The target is a DUF6968 domain-containing protein from Niastella, and the sequence used here may be a single domain of it.

Target sequence: MRTYIAERTLYLKNADEEVKEVNLGIGQPYYREEGNWACPIQLIGLFENLSDVPGEDSFQALMLAQNLARTLLNALVEKGWSVYCFEDKEVDVDTLFKVGI

The binder is a 72-residue minibinder with this starting sequence: NRKERRLERYERFKKAIEKFAEELYEAFVEIVEELNGGDDDEEEDEEMFEELDEFIEYMEESFEEWFELQNQ

In silico complex, binder last:
């Protein structure tokens, strides 16, 4: 079991009106024996296994993991899925990855 | 020497990116098969893989930029 440092629940709706509950998780960046950092990422409910995202340092690994999550969700939106941050509140994917203005 | 160690680090990180990319594409193939019901629609799949290609390119460019800053 991996430990999350951040997580949130999303609801994805496809073209057939099926709704999936998806848990987005970002884990703690760690240093690999191979000599690079890595950051765990999970989209439970969609992907069974996602490889940890490599980075040159822990900061980069963390930033790239968040960017990967945004990228994967945007790819699903291009296939016609809609993303909800509550069961009744559709959101734009890029808004999920913005801090309040 | 110091130059050789930097080159070794660079090569190891490039290898890590390549391995990550292979694994990411494998995971995406599984999702694509689920979405298509086992049907091969190369045109729709290309759009999804383009997003992944752009992410990998972004990752490589970020690394190259960081590596060059360390060499100044």
């Amino acid at each position: 079991m991996r430990t999350y440092i951040a997580e949130r629940t999303l609801y994805l709706k496809n073209a057939d009106e099926e709704v999936k509950e998806v848990n987005l998780g970002i884990g703690q960046p760690y240093y690999r024996e191979e000599g690079n950092w890595a950051c765990p990422i999970q989209l439970i409910g969609l992907f069974e296994n996602l490889s940890d995202v490599p980075g040159e340092d822990s900061f980069q690994a963390l930033m790239l993991a968040q960017n990967l999550a945004r990228t994967l969700l945007n790819a699903l939106v291009e296939k016609g899925w809609s993303v909800y941050c509550f069961e009744d509140k559709e959101v734009d994917v890029d808004t999920l990855f913005k801090v309040g203005i | 020497n110091r130059k050789e160690r930097r080159l070794e680090r660079y090569e190891r990180f490039k290898k890590a990116i390549e391995k990550f990319a292979e694994e990411l594409y494998e995971a995406f193939v599984e999702i694509v098969e689920e979405l298509n019901g086992g049907d091969d629609d190369e045109e729709e799949d290309e759009e999804m893989f383009e997003e992944l290609d752009e992410f990998i390119e972004y990752m490589e460019e970020s690394f190259e930029e960081w590596f060059e800053l360390q060499n100044q």

The target's site combines a helical face (L64, N67, L68, T71, L72, A75), a strand (V53 to G55) and loops bearing L46, F47, S51 and the acidic E56 and D57. E78 and K79 add charge at one end. The binder lays two helices across this surface.

All structures and binding effects here are computed predictions, with no experimental measurement behind them. Each mutant is built on and compared with the baseline, the best design so far. Edits are always in the binder, and since they come in groups, their individual effects can only be inferred.

## Mutant 1

The edits are E to I at position 23, E to A at 34 and M to K at 48. The mutant is a poorer predicted binder. I23 still touches target S51 but cannot hydrogen-bond to it, and A34 gives up a salt bridge with target K20. K48 keeps contact with target K79, though pairing positive charges is probably unfavorable.

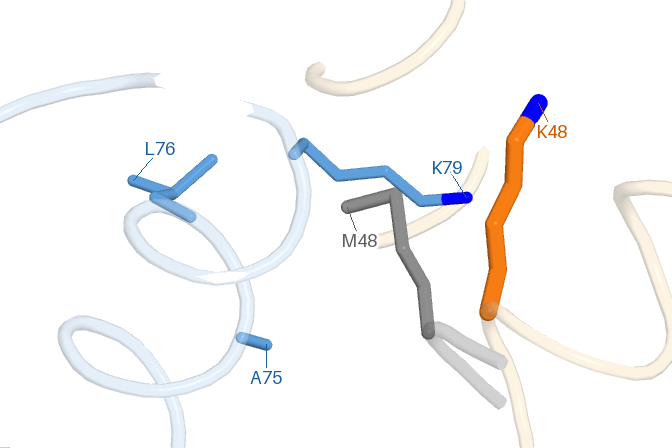
M to K at 48 beside target A75, L76 and K79, with the old side chain gray, the new orange and target residues blue. Throughout, dashed lines are the polar contacts of just the one model drawn; some don't hold up in repeat predictions, and the text doesn't count them.

## Mutant 2

Changing A to L at position 27, E to Q at 44 and M to Q at 59 is expected to reduce affinity. L27 adds target L50 to its contact with F47, while Q44 loses the salt bridge to target K79. Q59 trades packing on target P54 for a backbone hydrogen bond, perhaps a poor exchange beside the nonpolar target L64.

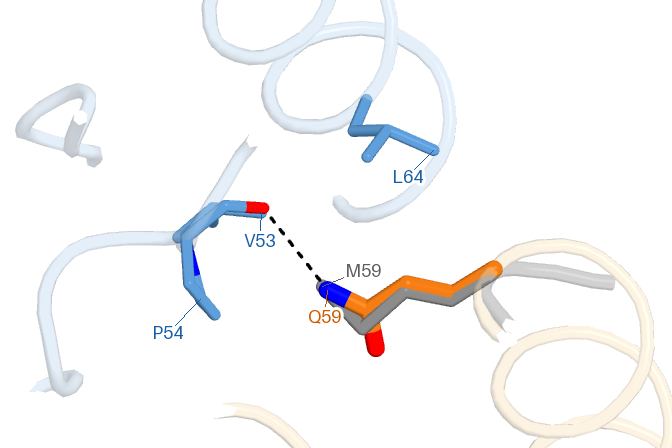
M to Q at 59, with target V53, P54 and L64.

## Mutant 3

With I to L at position 31, E to A at 44 and E to L at 51, the design scores far above the baseline and replaces it. Binder E51 sat near the like-charged target E78; leucine removes that pairing and packs against target N74 and A75, a plausible source of the gain. L31 retains target L46 and F47. A44 forfeits the salt bridge to target K79, so that bridge appears dispensable.

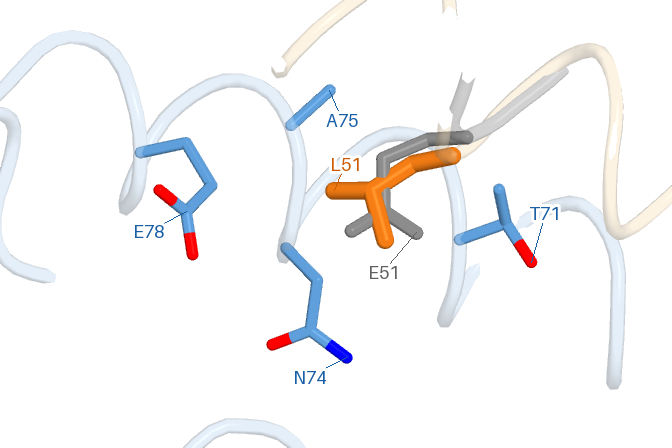
E to L at 51, with target T71, N74, A75 and E78.

## Mutant 4

This mutant carries E to S at position 34, D to N at 45 and L to Y at 52. It is predicted to bind worse. N45 reduces a salt bridge with target K79 to a hydrogen bond. Position 34 has no lasting contact before or after, and Y52 loses leucine's marginal touch on target T71 and L72. Packing on target L46, F47 and L64 also thins, suggesting that the helices shift.

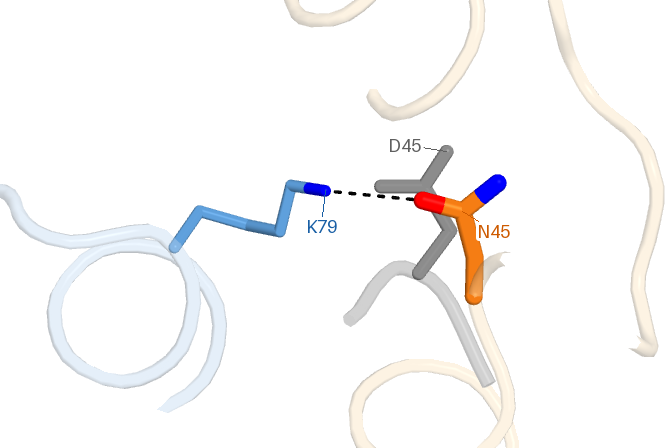
D to N at 45, with target K79.

## Mutant 5

Here the edits are F to L at position 20, L to I at 24 and E to D at 42, and the result is a much poorer predicted binder. Binder F20 spans target S51 through P54 and reaches L68; the smaller leucine lets go of D52 and P54. I24 keeps target L68 and position 42 stays off the interface, making the missing ring the likeliest cause.

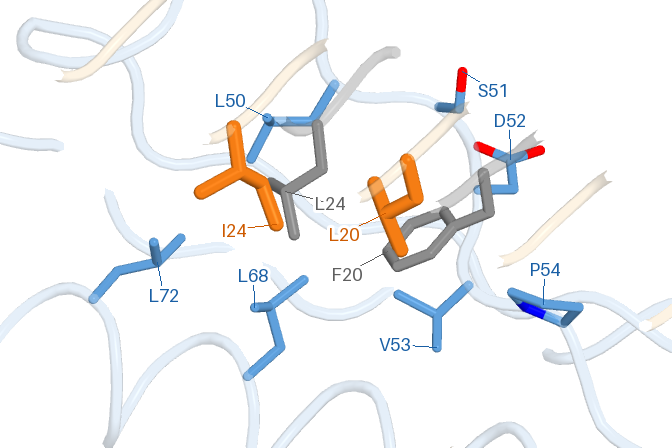
F to L at 20 and L to I at 24, with target L50 through P54, L68 and L72.

## Mutant 6

Edits of E to Y at position 47, M to E at 48 and Q to D at 70 are expected to lower affinity. Y47 replaces a like-charge approach to target E78 with packing, and E48 forms a salt bridge with target K79. However, position 48 leaves target A75, binder F28 loses target F47 and L72, and D70 brings negative charge near target E56. These costs seem to outweigh the gains.

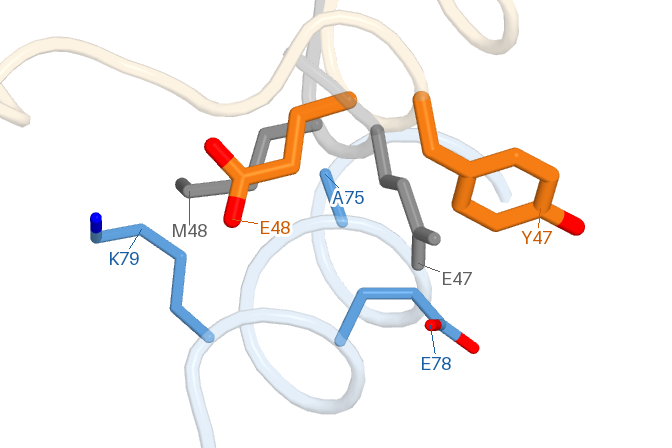
M to E at 48 and E to Y at 47, with target A75, E78 and K79.

## Mutant 7

Combining F to H at position 13, F to M at 20 and E to V at 34 gives a design that scores far below the baseline. H13 keeps its neighbors and adds a hydrogen bond to target E56, while position 34 remains unengaged. M20 holds target V53 and P54 but loses S51, D52 and L68. Again, a non-aromatic side chain covers less of this patch.

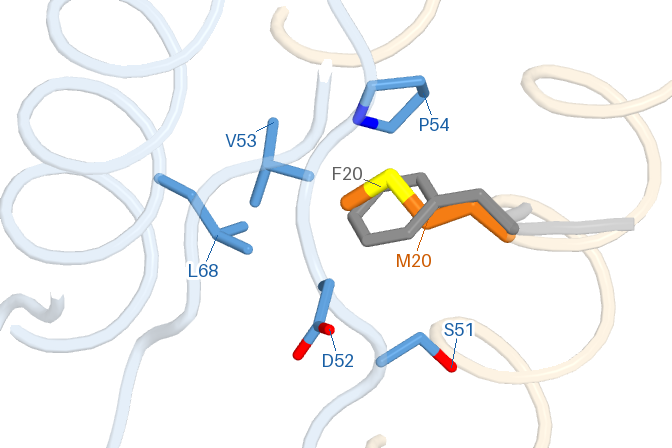
F to M at 20, with target S51 through P54 and L68.

## Mutant 8

The edits are R to K at position 9, A to V at 16 and F to L at 55. Predicted binding worsens. V16 fits more closely against target N36 and P54, but K9 loses arginine's salt bridge with target E56. On the target helix, L55 retains N67, L68 and T71 while falling short of L64. Either loss could matter.

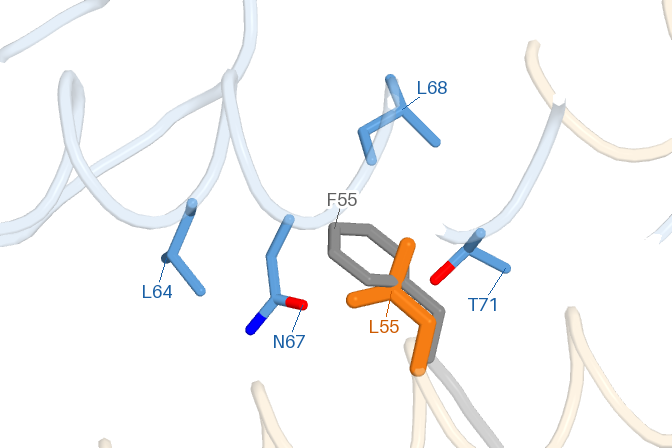
F to L at 55, with target L64, N67, L68 and T71.

## Mutant 9

With E to I at position 42, F to M at 55 and F to M at 63, the mutant scores below the baseline. Position 42 still makes no lasting contact. M55 reaches target L64 but gives up T71, so it too covers only part of phenylalanine's footprint. M63 merely grazes target E56, which also loses its salt bridge with binder R9.

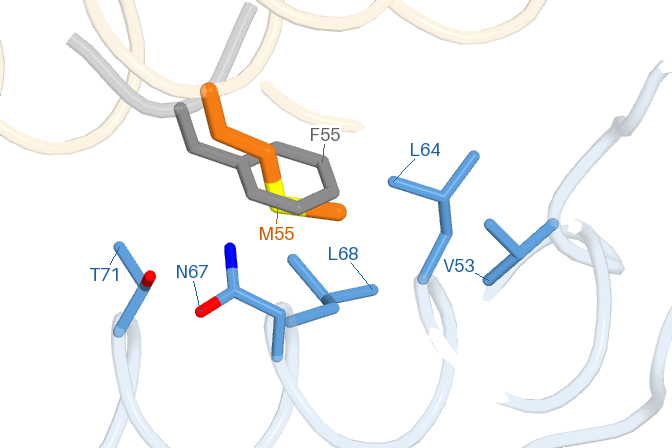
F to M at 55, with target V53, L64, N67, L68 and T71.

## Mutant 10

Changing L to K at position 31, M to F at 48 and F to Y at 55 is expected to reduce affinity sharply. K31 and Y55 gain hydrogen bonds to the backbones of target L46 and L64, respectively, and F48 adds target L76. Yet Y55 stops packing on L64, and binder A27 leaves target F47. Placing a charge and a hydroxyl against nonpolar surface may cost more than the new bonds repay.

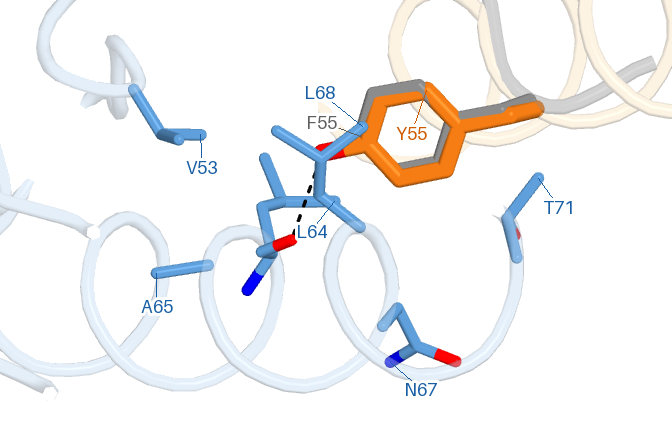
F to Y at 55, with target V53, L64, A65, N67, L68 and T71.

## Mutant 11

The edits D to P at position 40 and W to R at 66 produce a better predicted binder, which becomes the baseline. Tryptophan only rested against target E56; arginine keeps that contact and forms salt bridges with both E56 and D57, although binder R9 loses its own bridge. Positive charge suits this acidic loop. Position 40, in the binder's loop, has no lasting target contact, so any contribution is probably indirect.

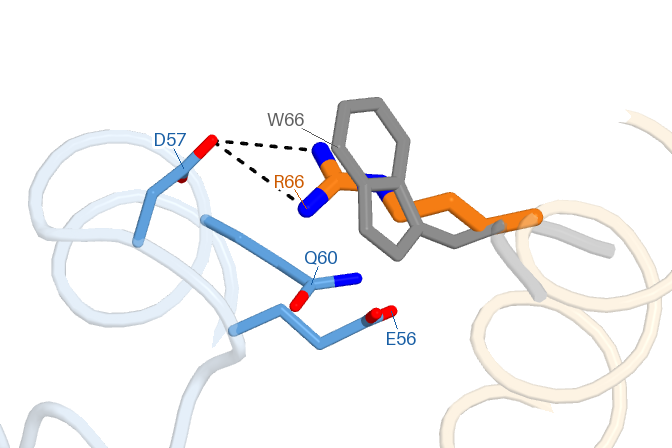
W to R at 66, with target E56, D57 and Q60.

## Mutant 12

This mutant has E to W at position 34, F to L at 55 and R to Y at 66. It is predicted to bind far worse. W34 gains packing on target K20 and W81, but L55 keeps only target L68. Y66 lies against target E56, D57 and Q60 without arginine's salt bridges. Binder R9 regains its bridge to target E56, apparently too little compensation.

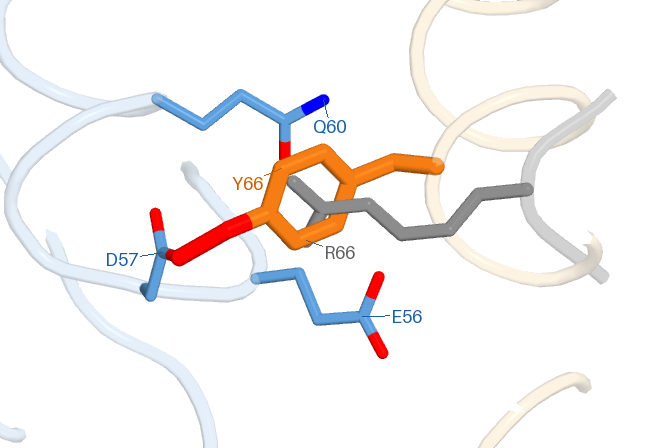
R to Y at 66, with target E56, D57 and Q60.

## Mutant 13

Edits of E to R at position 23, L to M at 51 and L to A at 52 place the design far below the baseline. R23 loses the hydrogen bond to target S51, M51 keeps target N74 and A75, and A52 withdraws from a faint contact with target T71 and L72. Binder L31 also leaves target L46. These modest changes do not fully explain so large a drop.

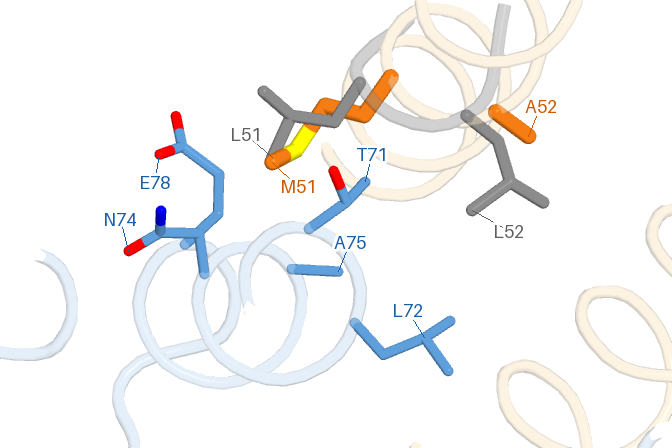
L to M at 51 and L to A at 52, with target T71, L72, N74, A75 and E78.

## Mutant 14

With F to I at position 13 and F to L at 28, predicted binding is about unchanged, and the baseline stays. I13 preserves contact with target N36 and E56. L28 loses target L72 and A75 and only brushes F47, while binder A44 picks up target K79. Neither ring appears essential.

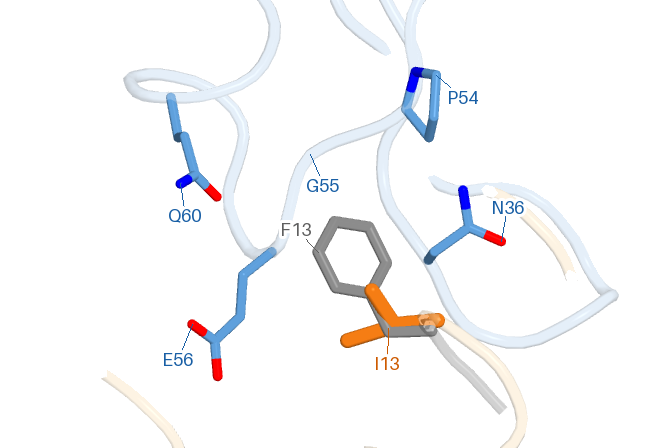
F to I at 13, with target N36, P54, G55, E56 and Q60.

## Mutant 15

Changing F to Q at position 55 and M to F at 59 yields a poorer predicted binder. Q55 hydrogen-bonds to target T71 but loses L64. F59 covers target L64 and L68 while releasing P54. A ring one helical turn away does not seem to substitute for the ring at 55.

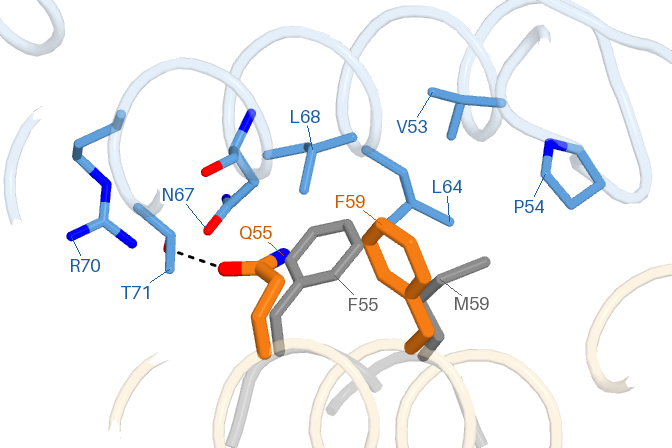
F to Q at 55 and M to F at 59, with target V53, P54, L64, N67, L68, R70 and T71.

## Mutant 16

The edits are A to N at position 27 and Y to N at 58. The mutant scores about level with the baseline, which is retained. N27 keeps target F47 and adds a hydrogen bond to the backbone of target N49, while N58 loses tyrosine's contact with target L64. The effects may cancel, or both may be small.

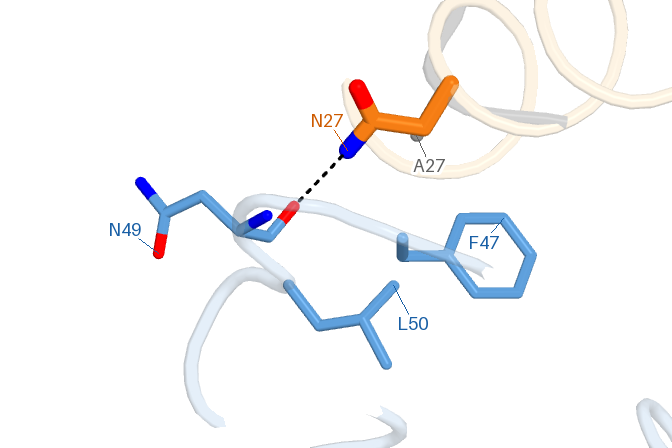
A to N at 27, with target F47, N49 and L50.

## Mutant 17

Edits of R to F at position 12 and M to Y at 48 are expected to reduce affinity greatly. F12 exchanges a hydrogen bond to the backbone of target E34 for packing along target E34 to N36. Y48 touches target A75 and K79, as methionine did. The lost bond or a poorly fitting ring could be responsible, but the contacts leave this open.

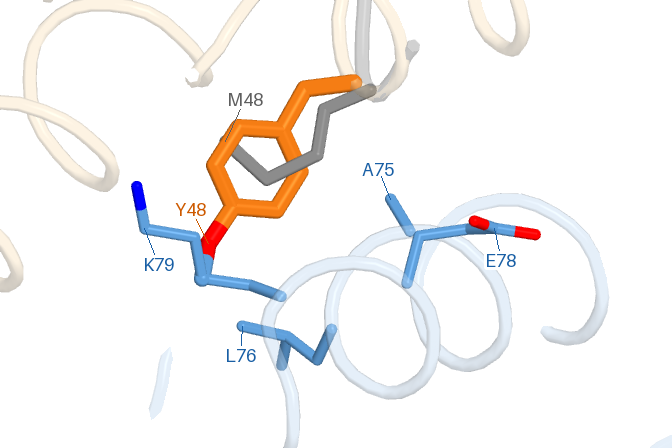
M to Y at 48, with target A75, L76, E78 and K79.

## Mutant 18

Changing A to E at position 27, N to D at 36 and F to N at 63 is expected to enhance affinity, and all three edits are kept. D36 turns a hydrogen bond with target K79 into a salt bridge, a plausible benefit. E27 still packs on target F47, while N63 retains only a faint touch on target E56. Binder F13 trades target N36 for Q60, and binder A16 settles onto target P54.

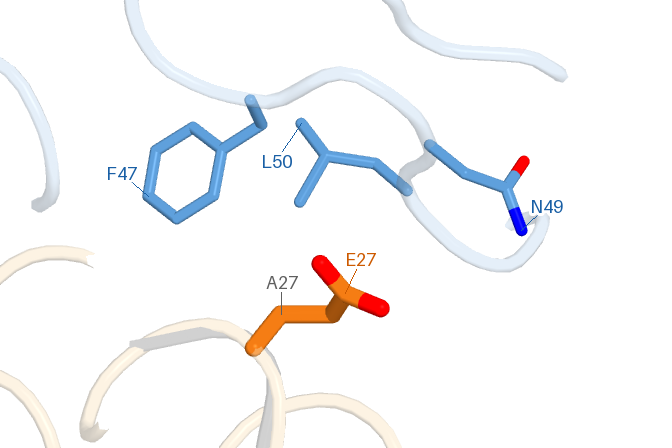
A to E at 27, with target F47, N49 and L50.

## What the target wants

Mutant 18, which also carries the edits of mutants 3 and 11, is the best design overall. It is predicted to bind far better than the start, with a confidently modelled interface.

Final sequence: NRKERRLERYERFKKAIEKFAEELYEEFVELVEELDGGDPDEEADEEMFELLDEFIEYMEESNEERFELQNQ

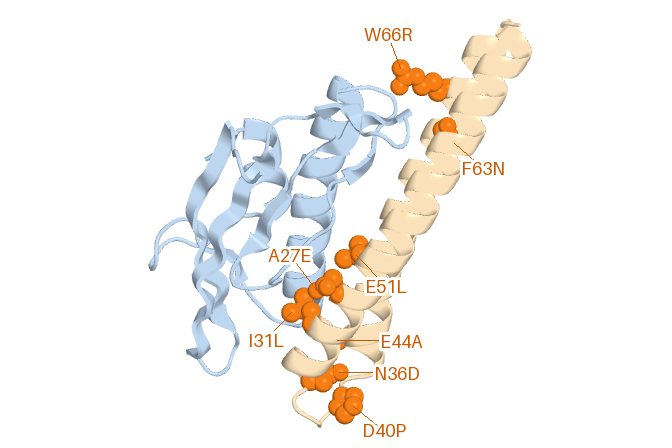
The final complex, with the target pale blue, the binder pale orange and side chains that differ from the start as orange spheres.

The predictions favor a nonpolar center built on binder F20, across the target strand and L68, and F55, against the target helix. Every mutant replacing either scores lower, though always alongside other edits. Binder L31, M48, L51 and M59 extend this surface with medium-sized nonpolar side chains, while positions 13, 28 and 58 appear more tolerant.

At the edges, the predictions favor complementary polar groups: binder R66 at target E56 and D57, binder D36 and D45 at target K79, and binder E23 hydrogen-bonding to target S51. They argue against shrinking the two central rings, putting charged or aromatic residues at 48, leaving an acid at 51, or trading nonpolar packing in the center for an extra hydrogen bond.